Engineer: The target is a bacterial abasic site processing protein.

Target sequence: MCCSFNFQGRNVRPSDETLVIAAGRQGVQMRFGFRLADGRLVINARSETALEKTLFRESLLCRRIAIPADCFHDWDRDKVKYTFTRPDGRQMYLAGICGKSCFVILTTAANRSMAPVHDRMPLILEDINAWMEEGDGFIPMLNMRPVELARMAGIRQGSLL

Starting minibinder: QRRLDFDADELRRFYVERNGRTYLLILVYGEDGNYMLVAYLADDNGDYDEVAFSEFDASELTRETIERIARELLQ

Here is the predicted structure of the unmutated complex.
């Protein structure tokens, strides 16, 4: 589960606001996570099934966004934290969907660069214009394998406690 | 999914102090039907870094369960 990413040197956590790129290529501040009526905070949606889920279907059909990120983080089974970046050091754009003022990150199966750490990864966009364009062009993108990432090992859980 | 046994948000996003450090804990829900309690530690610049997490299943989420997992997560 992708629980945080960095944008412009700041860690964006669930419930934090960050800049996203919405329809018309507008920069908009939105909150990370859908708060459900029963109190649950949902931060990810699986790209494989989002069209079939009532919670995500309309947002995916009508309100696709791109989330700029410098890196994201995830933990392996040994509780070692890894940071993932593009190999060229350029900003990533994570695929997302939004409500009025909140968003979730779409996830997909891990590629070879991610699989040693976790079996899921963010869906990473190479063409944000195509992702946000009206019509069905986004559907094949839900199944695209993300770019291979550079990973750097960081702390083990408990080492800074 | 099952309802929480309390309506207050006070244990979904809360602060814990331990050994002179302040942690922010955030409860999130996964599509696999599990919860994750994530701990963030404030740095000197006022940013928070994710430093620990615990995944757990609960058929009914209670204050006692969240408080126990938080204590175990932070020692």
């Amino acid at each position: 589960m992708c629980c945080s990413f960095n944008f412009q040197g700041r860690n964006v956590r669930p419930s934090d606001e960050t800049l996203v790129i919405a329809a018309g290529r507008q920069g908009v501040q939105m909150r990370f996570g859908f708060r459900l009526a029963d109190g649950r905070l949902v931060i990810n949606a699986r790209s494989e099934t989002a069209l079939e889920k009532t919670l995500f279907r309309e947002s995916l059909l009508c309100r696709r966004i791109a989330i700029p990120a410098d890196c994201f983080h995830d933990w392996d089974r040994d509780k070692v934290k890894y940071t993932f970046t593009r190999p060229d050091g350029r900003q990533m754009y994570l695929a997302g969907i939004c409500g009025k003022s909140c968003f979730v990150i779409l996830t997909t199966a891990a590629n070879r660069s991610m699989a040693p750490v976790h079996d899921r990864m963010p869906l990473i966009l190479e063409d944000i214009n195509a992702w946000m364009e009206e019509g069905d062009g986004f559907i094949p993108m839900l199944n695209m394998r993300p770019v291979e990432l550079a990973r750097m090992a960081g702390i083990r859980q408990g080492s800074l406690l | 999914q099952r309802r929480l046994d309390f309506d207050a948000d006070e244990l979904r996003r809360f602060y814990v102090e331990r050994n002179g450090r302040t942690y922010l804990l955030i409860l999130v829900y996964g599509e696999d039907g599990n919860y994750m309690l994530v701990a963030y530690l404030a740095d000197d610049n006022g940013d928070y870094d994710e430093v620990a997490f615990s995944e757990f299943d609960a058929s009914e989420l209670t204050r006692e369960t969240i408080e126990r997992i938080a204590r175990e997560l932070l020692q």

Analyst: Every structure and outcome here is a computed prediction, not a measurement.

Engineer: The first candidate carries R12Q, L27Y, Y40K and F53Y. The binder's Arg12 hydrogen-bonds to target Gly39, Leu27 grazes Leu41, Tyr40 contacts Cys3 and Arg13, and Phe53 rests on Trp75 and Lys79. How does it fare against the starting design?

Analyst: It is predicted to fare worse, so the start remains the incumbent. No reliable binding arrangement emerges, and no single mutation can be blamed.

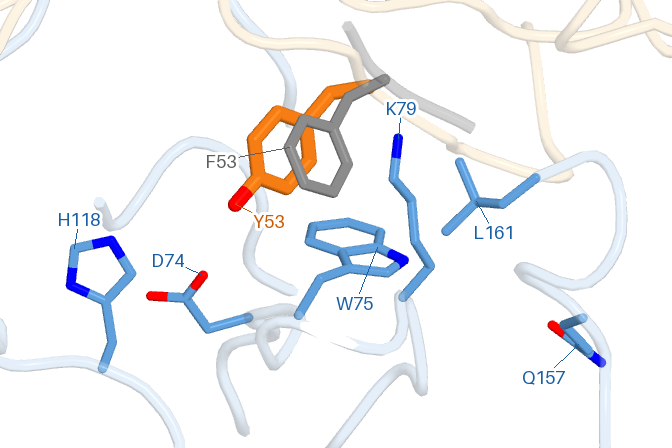
F53Y near target Trp75, Lys79 and Gln157, with the old side chain gray, the new one orange and target residues blue. Only one of the repeated predictions is pictured each time, with dashes for its possible hydrogen bonds; some don't hold up in repeat predictions, and the text doesn't count them.

Engineer: Next are R21Y and F53L. Binder Arg21 hydrogen-bonds to the backbone of target Leu160, while Phe53 lies against target Trp75 and Lys79. Keep, cut, or indifferent?

Analyst: Cut; predicted binding worsens. Tyr21 finds no lasting partner, and Leu53 only brushes target Cys3 and Trp75. Leucine may cover the tryptophan less well than a flat ring does, though either mutation could be responsible.

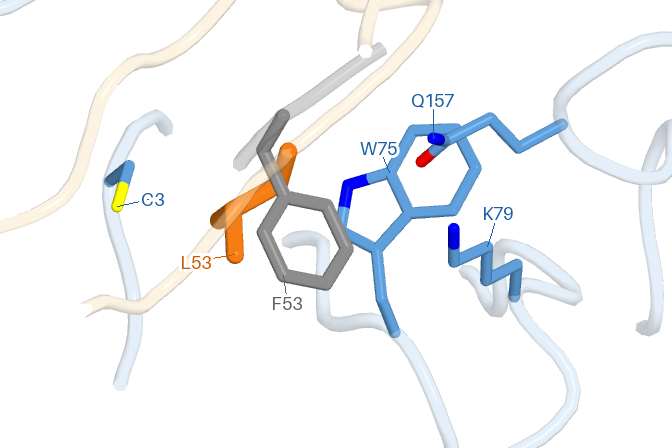
F53L beside target Cys3, Trp75, Lys79 and Gln157.

Engineer: Consider R2H, E31S, L41I and F53L. Binder Glu31, in a loop, forms a salt bridge with target Arg46. The binder's Arg2 has no stable contact, its Leu41 grazes target Leu160, and Phe53 meets Trp75. Stronger or weaker than the incumbent?

Analyst: Much weaker in the prediction, with no dependable placement. The drop exceeds that of the previous F53L candidate, possibly because serine cannot replace the charge pairing with Arg46.

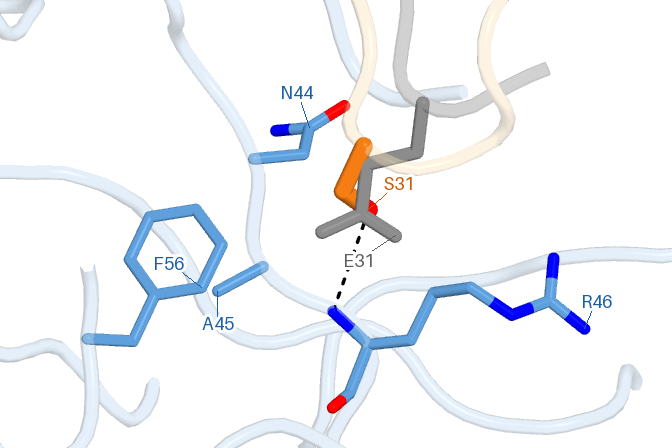
E31S near target Asn44, Ala45 and Arg46.

Engineer: On the binder's fourth strand, Glu50 hydrogen-bonds to target Ser4, Trp75 and Lys81, and Ala52 sits against Gln157. Say whether E50Q with A52I raises binding.

Analyst: It doesn't; it lowers predicted binding, and the geometry is uncertain. A neutral amide might weaken the side-chain hydrogen bonds, or isoleucine might crowd Gln157.

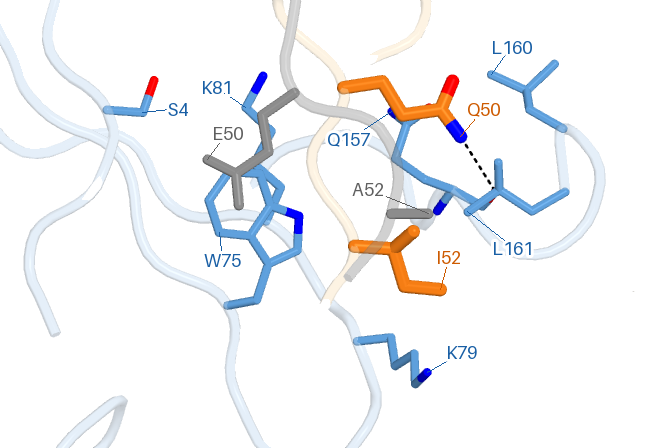
E50Q and A52I among target Ser4, Trp75, Lys81 and Gln157.

Engineer: Binder Arg13 pairs with target Asp16, close to the target's own Arg13. Binder Tyr29 lies on target Arg40 and Val42 and shares a backbone hydrogen bond with Leu41. What do R13H and Y29R do to complex formation?

Analyst: It is predicted to be strongly disfavored, with no credible docking. Mostly neutral histidine probably gives up the salt bridge, while arginine at 29 would put a positive charge beside target Arg40.

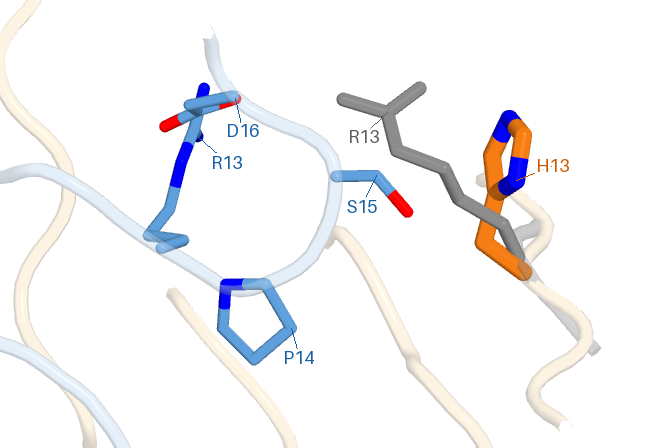
R13H, laid onto the earlier design's pose, near target Arg13 and Asp16.

Engineer: Binder Tyr48 leans on target Arg13, and Ala52 on Gln157. How does a candidate with Y48W and A52G compare?

Analyst: It is predicted to fare about equally, so the incumbent stays. Trp48 still leans on Arg13, while Gly52 only skims target Trp75. Binder Tyr35 gains contact with target Arg40, but links to Asp16, Leu160 and Leu161 disappear. Gains and losses may offset each other.

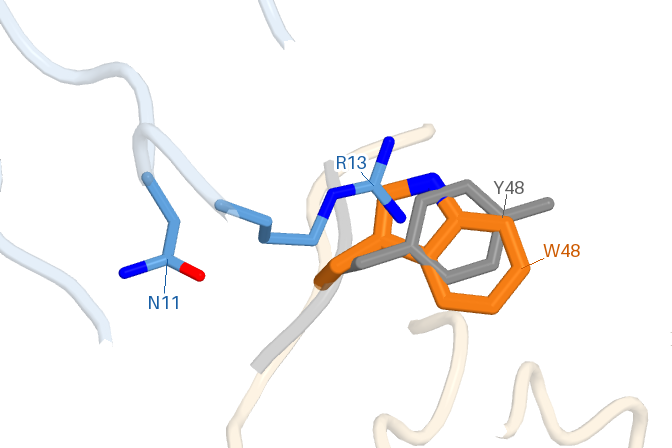
Y48W beside target Asn11 and Arg13.

Engineer: Give me a call on R12L with F53A. Binder Arg12 touches target Gly39, near the like-charged Arg35, and Phe53 covers target Trp75 and Lys79.

Analyst: Cut; computed binding worsens, and the binder has no settled position. Any relief of repulsion at 12 may be outweighed by shrinking the ring at 53 to a methyl group.

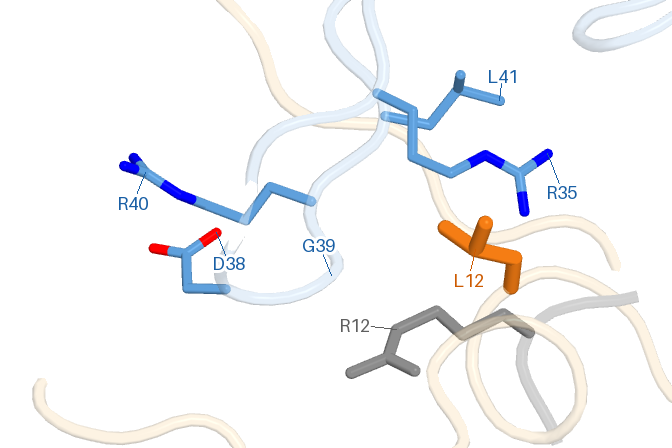
R12L near target Arg35, Gly39 and Leu41.

Engineer: Now R12D, Y48K, E50M and F53L. On the target, Arg12 contacts Gly39, Tyr48 contacts Arg13, and Glu50 and Phe53 both contact Trp75. A stronger binder or a weaker one?

Analyst: A weaker one by prediction, with contacts too uncertain to describe. Lysine could repel target Arg13, and methionine cannot reproduce glutamate's hydrogen bonding, but their effects are not separated from the others.

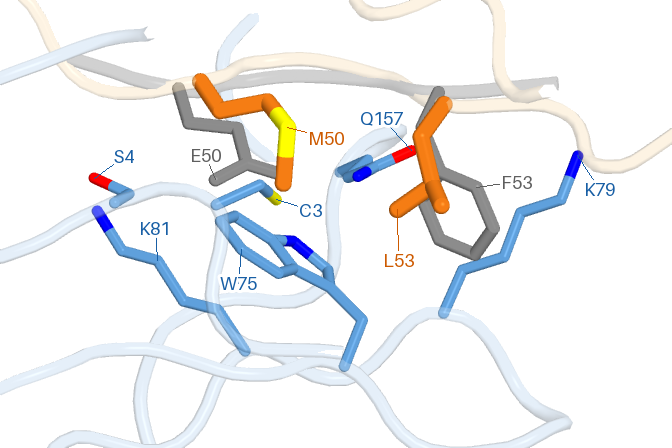
E50M and F53L near target Ser4, Trp75, Lys79 and Lys81.

Engineer: Binder Tyr29 hydrogen-bonds to target Arg40 and rests against it and Val42. Leu73, on the binder's helix, hardly reaches target Gln157 and Leu161. Do Y29F and L73F raise binding?

Analyst: They do in the prediction, and both enter the new incumbent. Phe29 keeps the packing and the backbone bond to target Leu41, suggesting the hydroxyl is dispensable. Phe73 only grazes Gln157. Elsewhere, binder Tyr35 settles against Arg40, and Phe53 adds a backbone bond to target Lys79. Neither mutation earns the credit alone.

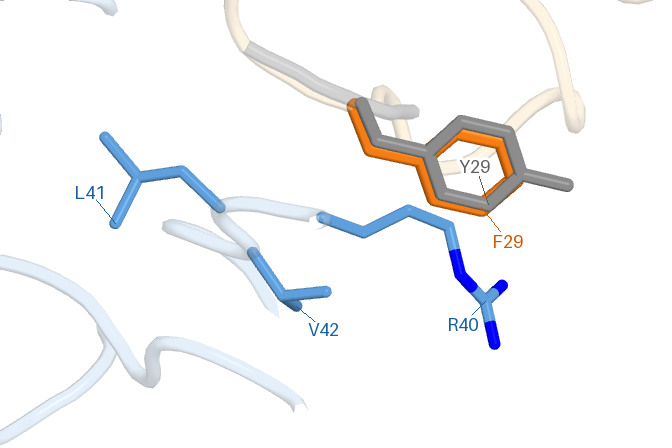
Y29F alongside target Arg40, Leu41 and Val42.

Engineer: In this incumbent, Glu31 forms salt bridges with target Arg46 and Arg120 and hydrogen-bonds to Thr107, while binder Arg21 just brushes Leu160. Predict the effect of R21L and E31Q on complex formation.

Analyst: It is predicted to be strongly disfavored, leaving no trustworthy arrangement. Glutamine retains glutamate's size but not its charge. Together with the E31S candidate, this suggests the acid matters, although both carry other mutations.

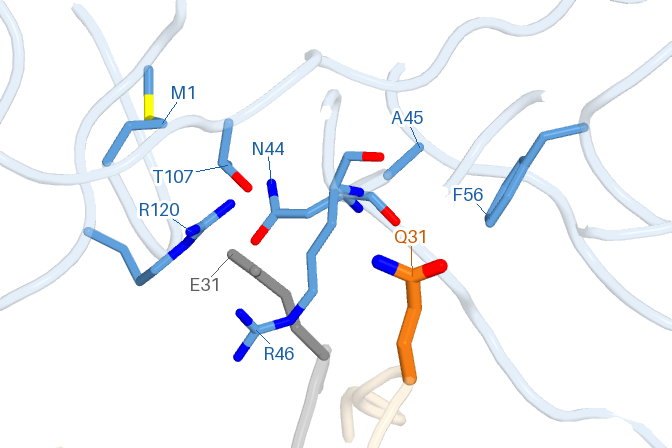
E31Q among target Arg46, Thr107 and Arg120.

Engineer: Take R12N, M36R, Y40F and Y48W. Binder Arg12 sits near target Arg35, Met36 touches Met1 and Cys3, Tyr40 bonds to the Cys3 backbone, and both tyrosines contact target Arg13. How does this candidate fare?

Analyst: It is predicted to fare better, and all four mutations carry forward. Asn12 hydrogen-bonds to target Arg35 and Gly39, plausibly turning repulsion into attraction. Arg36 bonds to the backbone of target Cys2. Phe40 lies across target Ser4, Arg13 and Pro14, and Trp48 stays on Arg13. The gain belongs to the group, and comes despite binder Asp32 losing its salt bridge to Arg46.

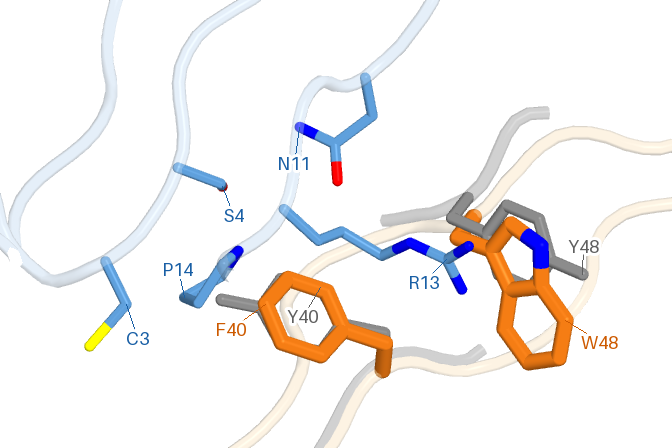
Y40F and Y48W near target Ser4, Arg13 and Pro14.

Engineer: Binder Leu24, on the second strand, scarcely meets target Arg13, and Val51, on the fourth, skims Trp75 and Gln157. L24E with V51I: keep, cut, or indifferent?

Analyst: Keep both; modelled binding improves, making this the incumbent. Glu24 forms a salt bridge with target Arg13, and the longer Ile51 reaches target Ile155. Two marginal contacts become chemically matched ones, and either or both could explain the gain.

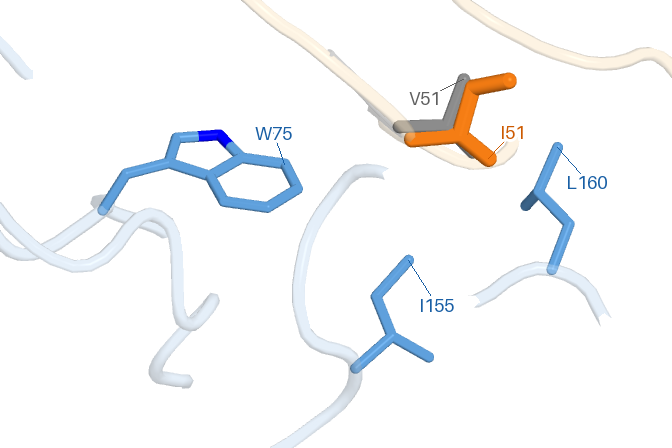
V51I beside target Trp75, Ile155 and Leu160.

Engineer: E24F and I51Y replace those same partners of target Arg13 and Ile155. Is that binder stronger or weaker?

Analyst: It is predicted to be far weaker. Phe24 makes no persistent contact, and Tyr51 lies against target Arg156 instead. Binder Ile26 also loses touch with Arg13. Giving up both the charge pair and the aliphatic packing is a likely explanation.

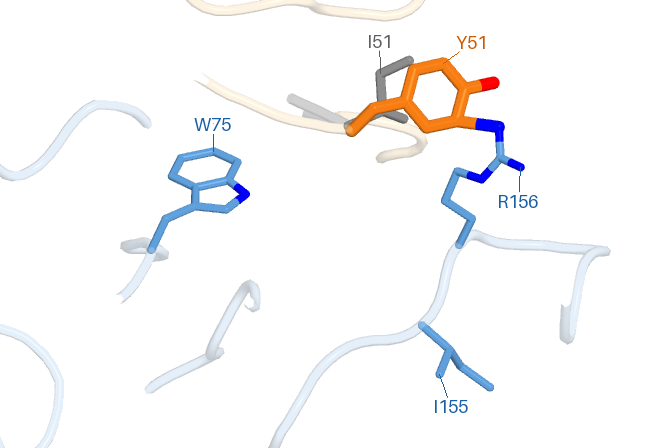
I51Y near target Trp75, Ile155 and Arg156.

Engineer: Binder Ile26 rests on target Arg13 and Pro14, Leu27 grazes Leu41, Phe29 covers Arg40 and Val42, and Ala52 meets Gln157. Say whether I26V, L27H, F29Y and A52L raise binding.

Analyst: They don't; predicted binding falls sharply, with no well-defined complex. Tyrosine at 29 is compatible with the starting interface, so I suspect the other mutations contribute, but there are no contacts to settle it.

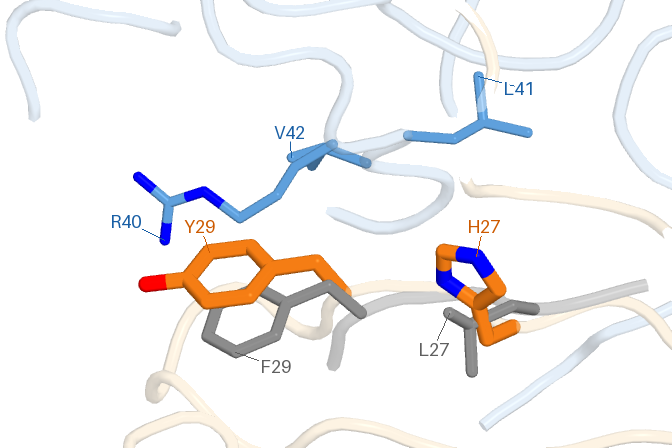
F29Y and L27H alongside target Arg40, Leu41 and Val42.

Engineer: Binder Phe29 lies along the target strand from Arg40 to Val42, and Asp49 forms a salt bridge with target Lys81. How do F29L and D49S affect complex formation?

Analyst: It is predicted to be heavily disfavored. The binder shifts, and neither new residue holds a contact with the target. Removing a ring and a charge together may loosen two separate anchors.

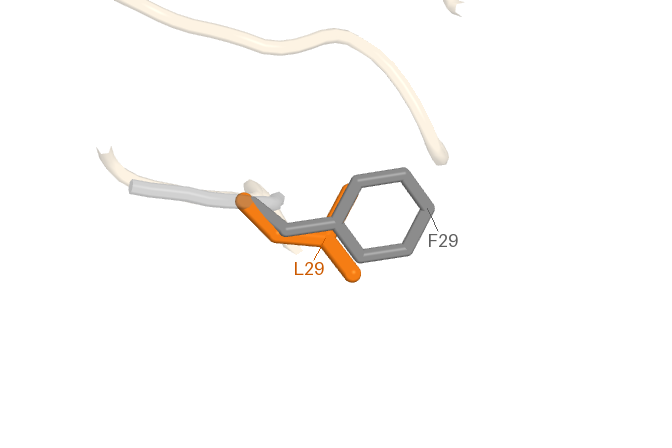
F29L, with the old binder laid onto the new pose and no target residue close enough to draw.

Engineer: With Leu27 lightly touching target Leu41, and Phe29 on target Arg40 and Val42, how does L27M plus F29I fare against the incumbent?

Analyst: Worse, according to the prediction. Met27 still hardly reaches Leu41, and Ile29 retains the packing and backbone bond, so the local contacts explain little. Binder Asn12 loses its bond to target Gly39 and Val28 its contact with Leu41, though other contacts appear.

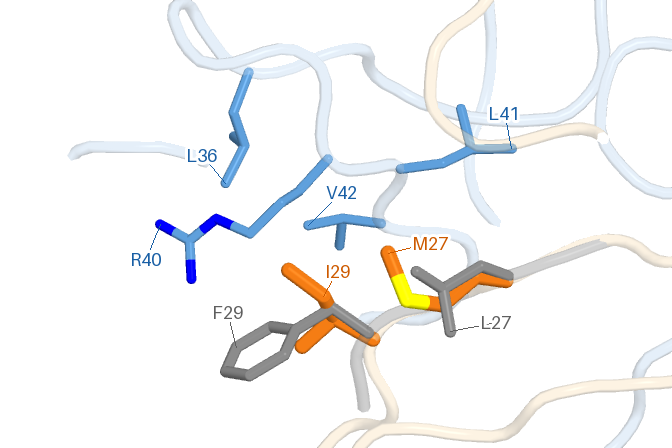
F29I and L27M near target Leu36, Arg40, Leu41 and Val42.

Engineer: Binder Arg13 pairs with target Asp16, and Ile26 sits on target Arg13 and Pro14. What is your call on R13N with I26E?

Analyst: Cut; expected binding is much poorer, and no placement is convincing. Asparagine cannot form the salt bridge, and glutamate probably pays a price for shedding water against the nonpolar proline.

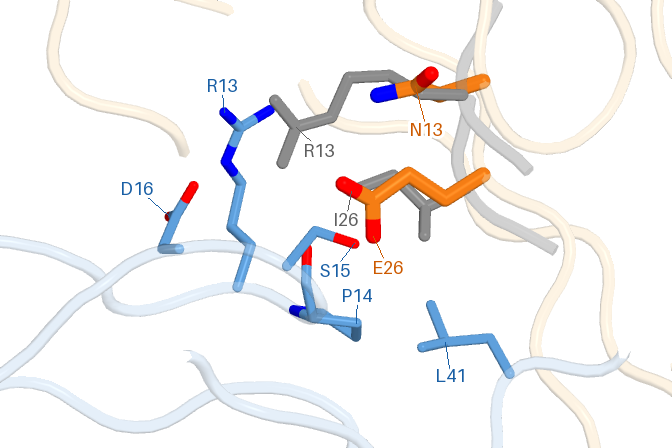
R13N and I26E, laid onto the earlier design's pose, near target Arg13, Pro14 and Asp16.

Engineer: Which design is best overall?

Analyst: The incumbent carrying R12N, L24E, Y29F, M36R, Y40F, Y48W, V51I and L73F. It is predicted to bind far better than the start, with a confidently modelled interface.

Final sequence: QRRLDFDADELNRFYVERNGRTYELILVFGEDGNYRLVAFLADDNGDWDEIAFSEFDASELTRETIERIAREFLQ

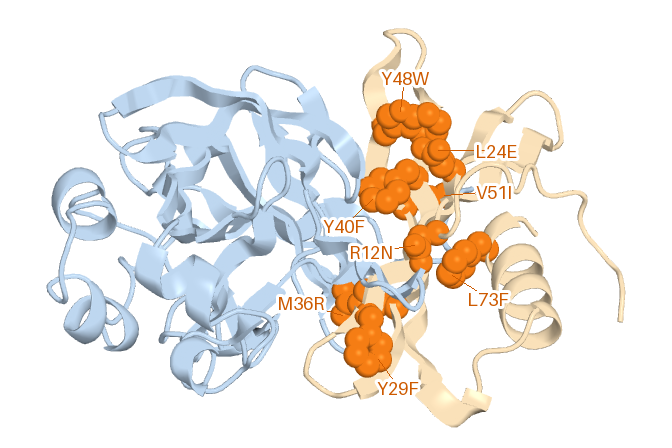
The whole final complex, with the target pale blue, the binder pale orange and side chains that differ from the start as orange spheres.

Engineer: What does this target want from a binder?

Analyst: The predictions favor acids facing its basic residues: binder Glu24 at target Arg13, Glu31 at Arg46 and Asp49 at Lys81. Neutral Asn12 suits the spot beside target Arg35. Positive charge fits where an acid awaits it, as with binder Arg13 at target Asp16 and Arg36 at Asp74.

They also favor aromatic packing: binder Phe29 on target Arg40 and Val42, with its backbone bonded to Leu41; Phe40 and Trp48 around target Arg13; and Phe53 on target Trp75, which also hydrogen-bonds to binder Glu50. Branched aliphatic side chains complete the surface, with binder Ile26 and Val28 at target Pro14 and Ile51 at Ile155.

Because the mutations come in groups, each preference is an inference. With that caution, the predictions argue against neutralizing binder Glu31 or Glu50, trading the rings at 29 and 53 for nonaromatic side chains, putting bulky rings at 24 and 51, or placing a charge at 26.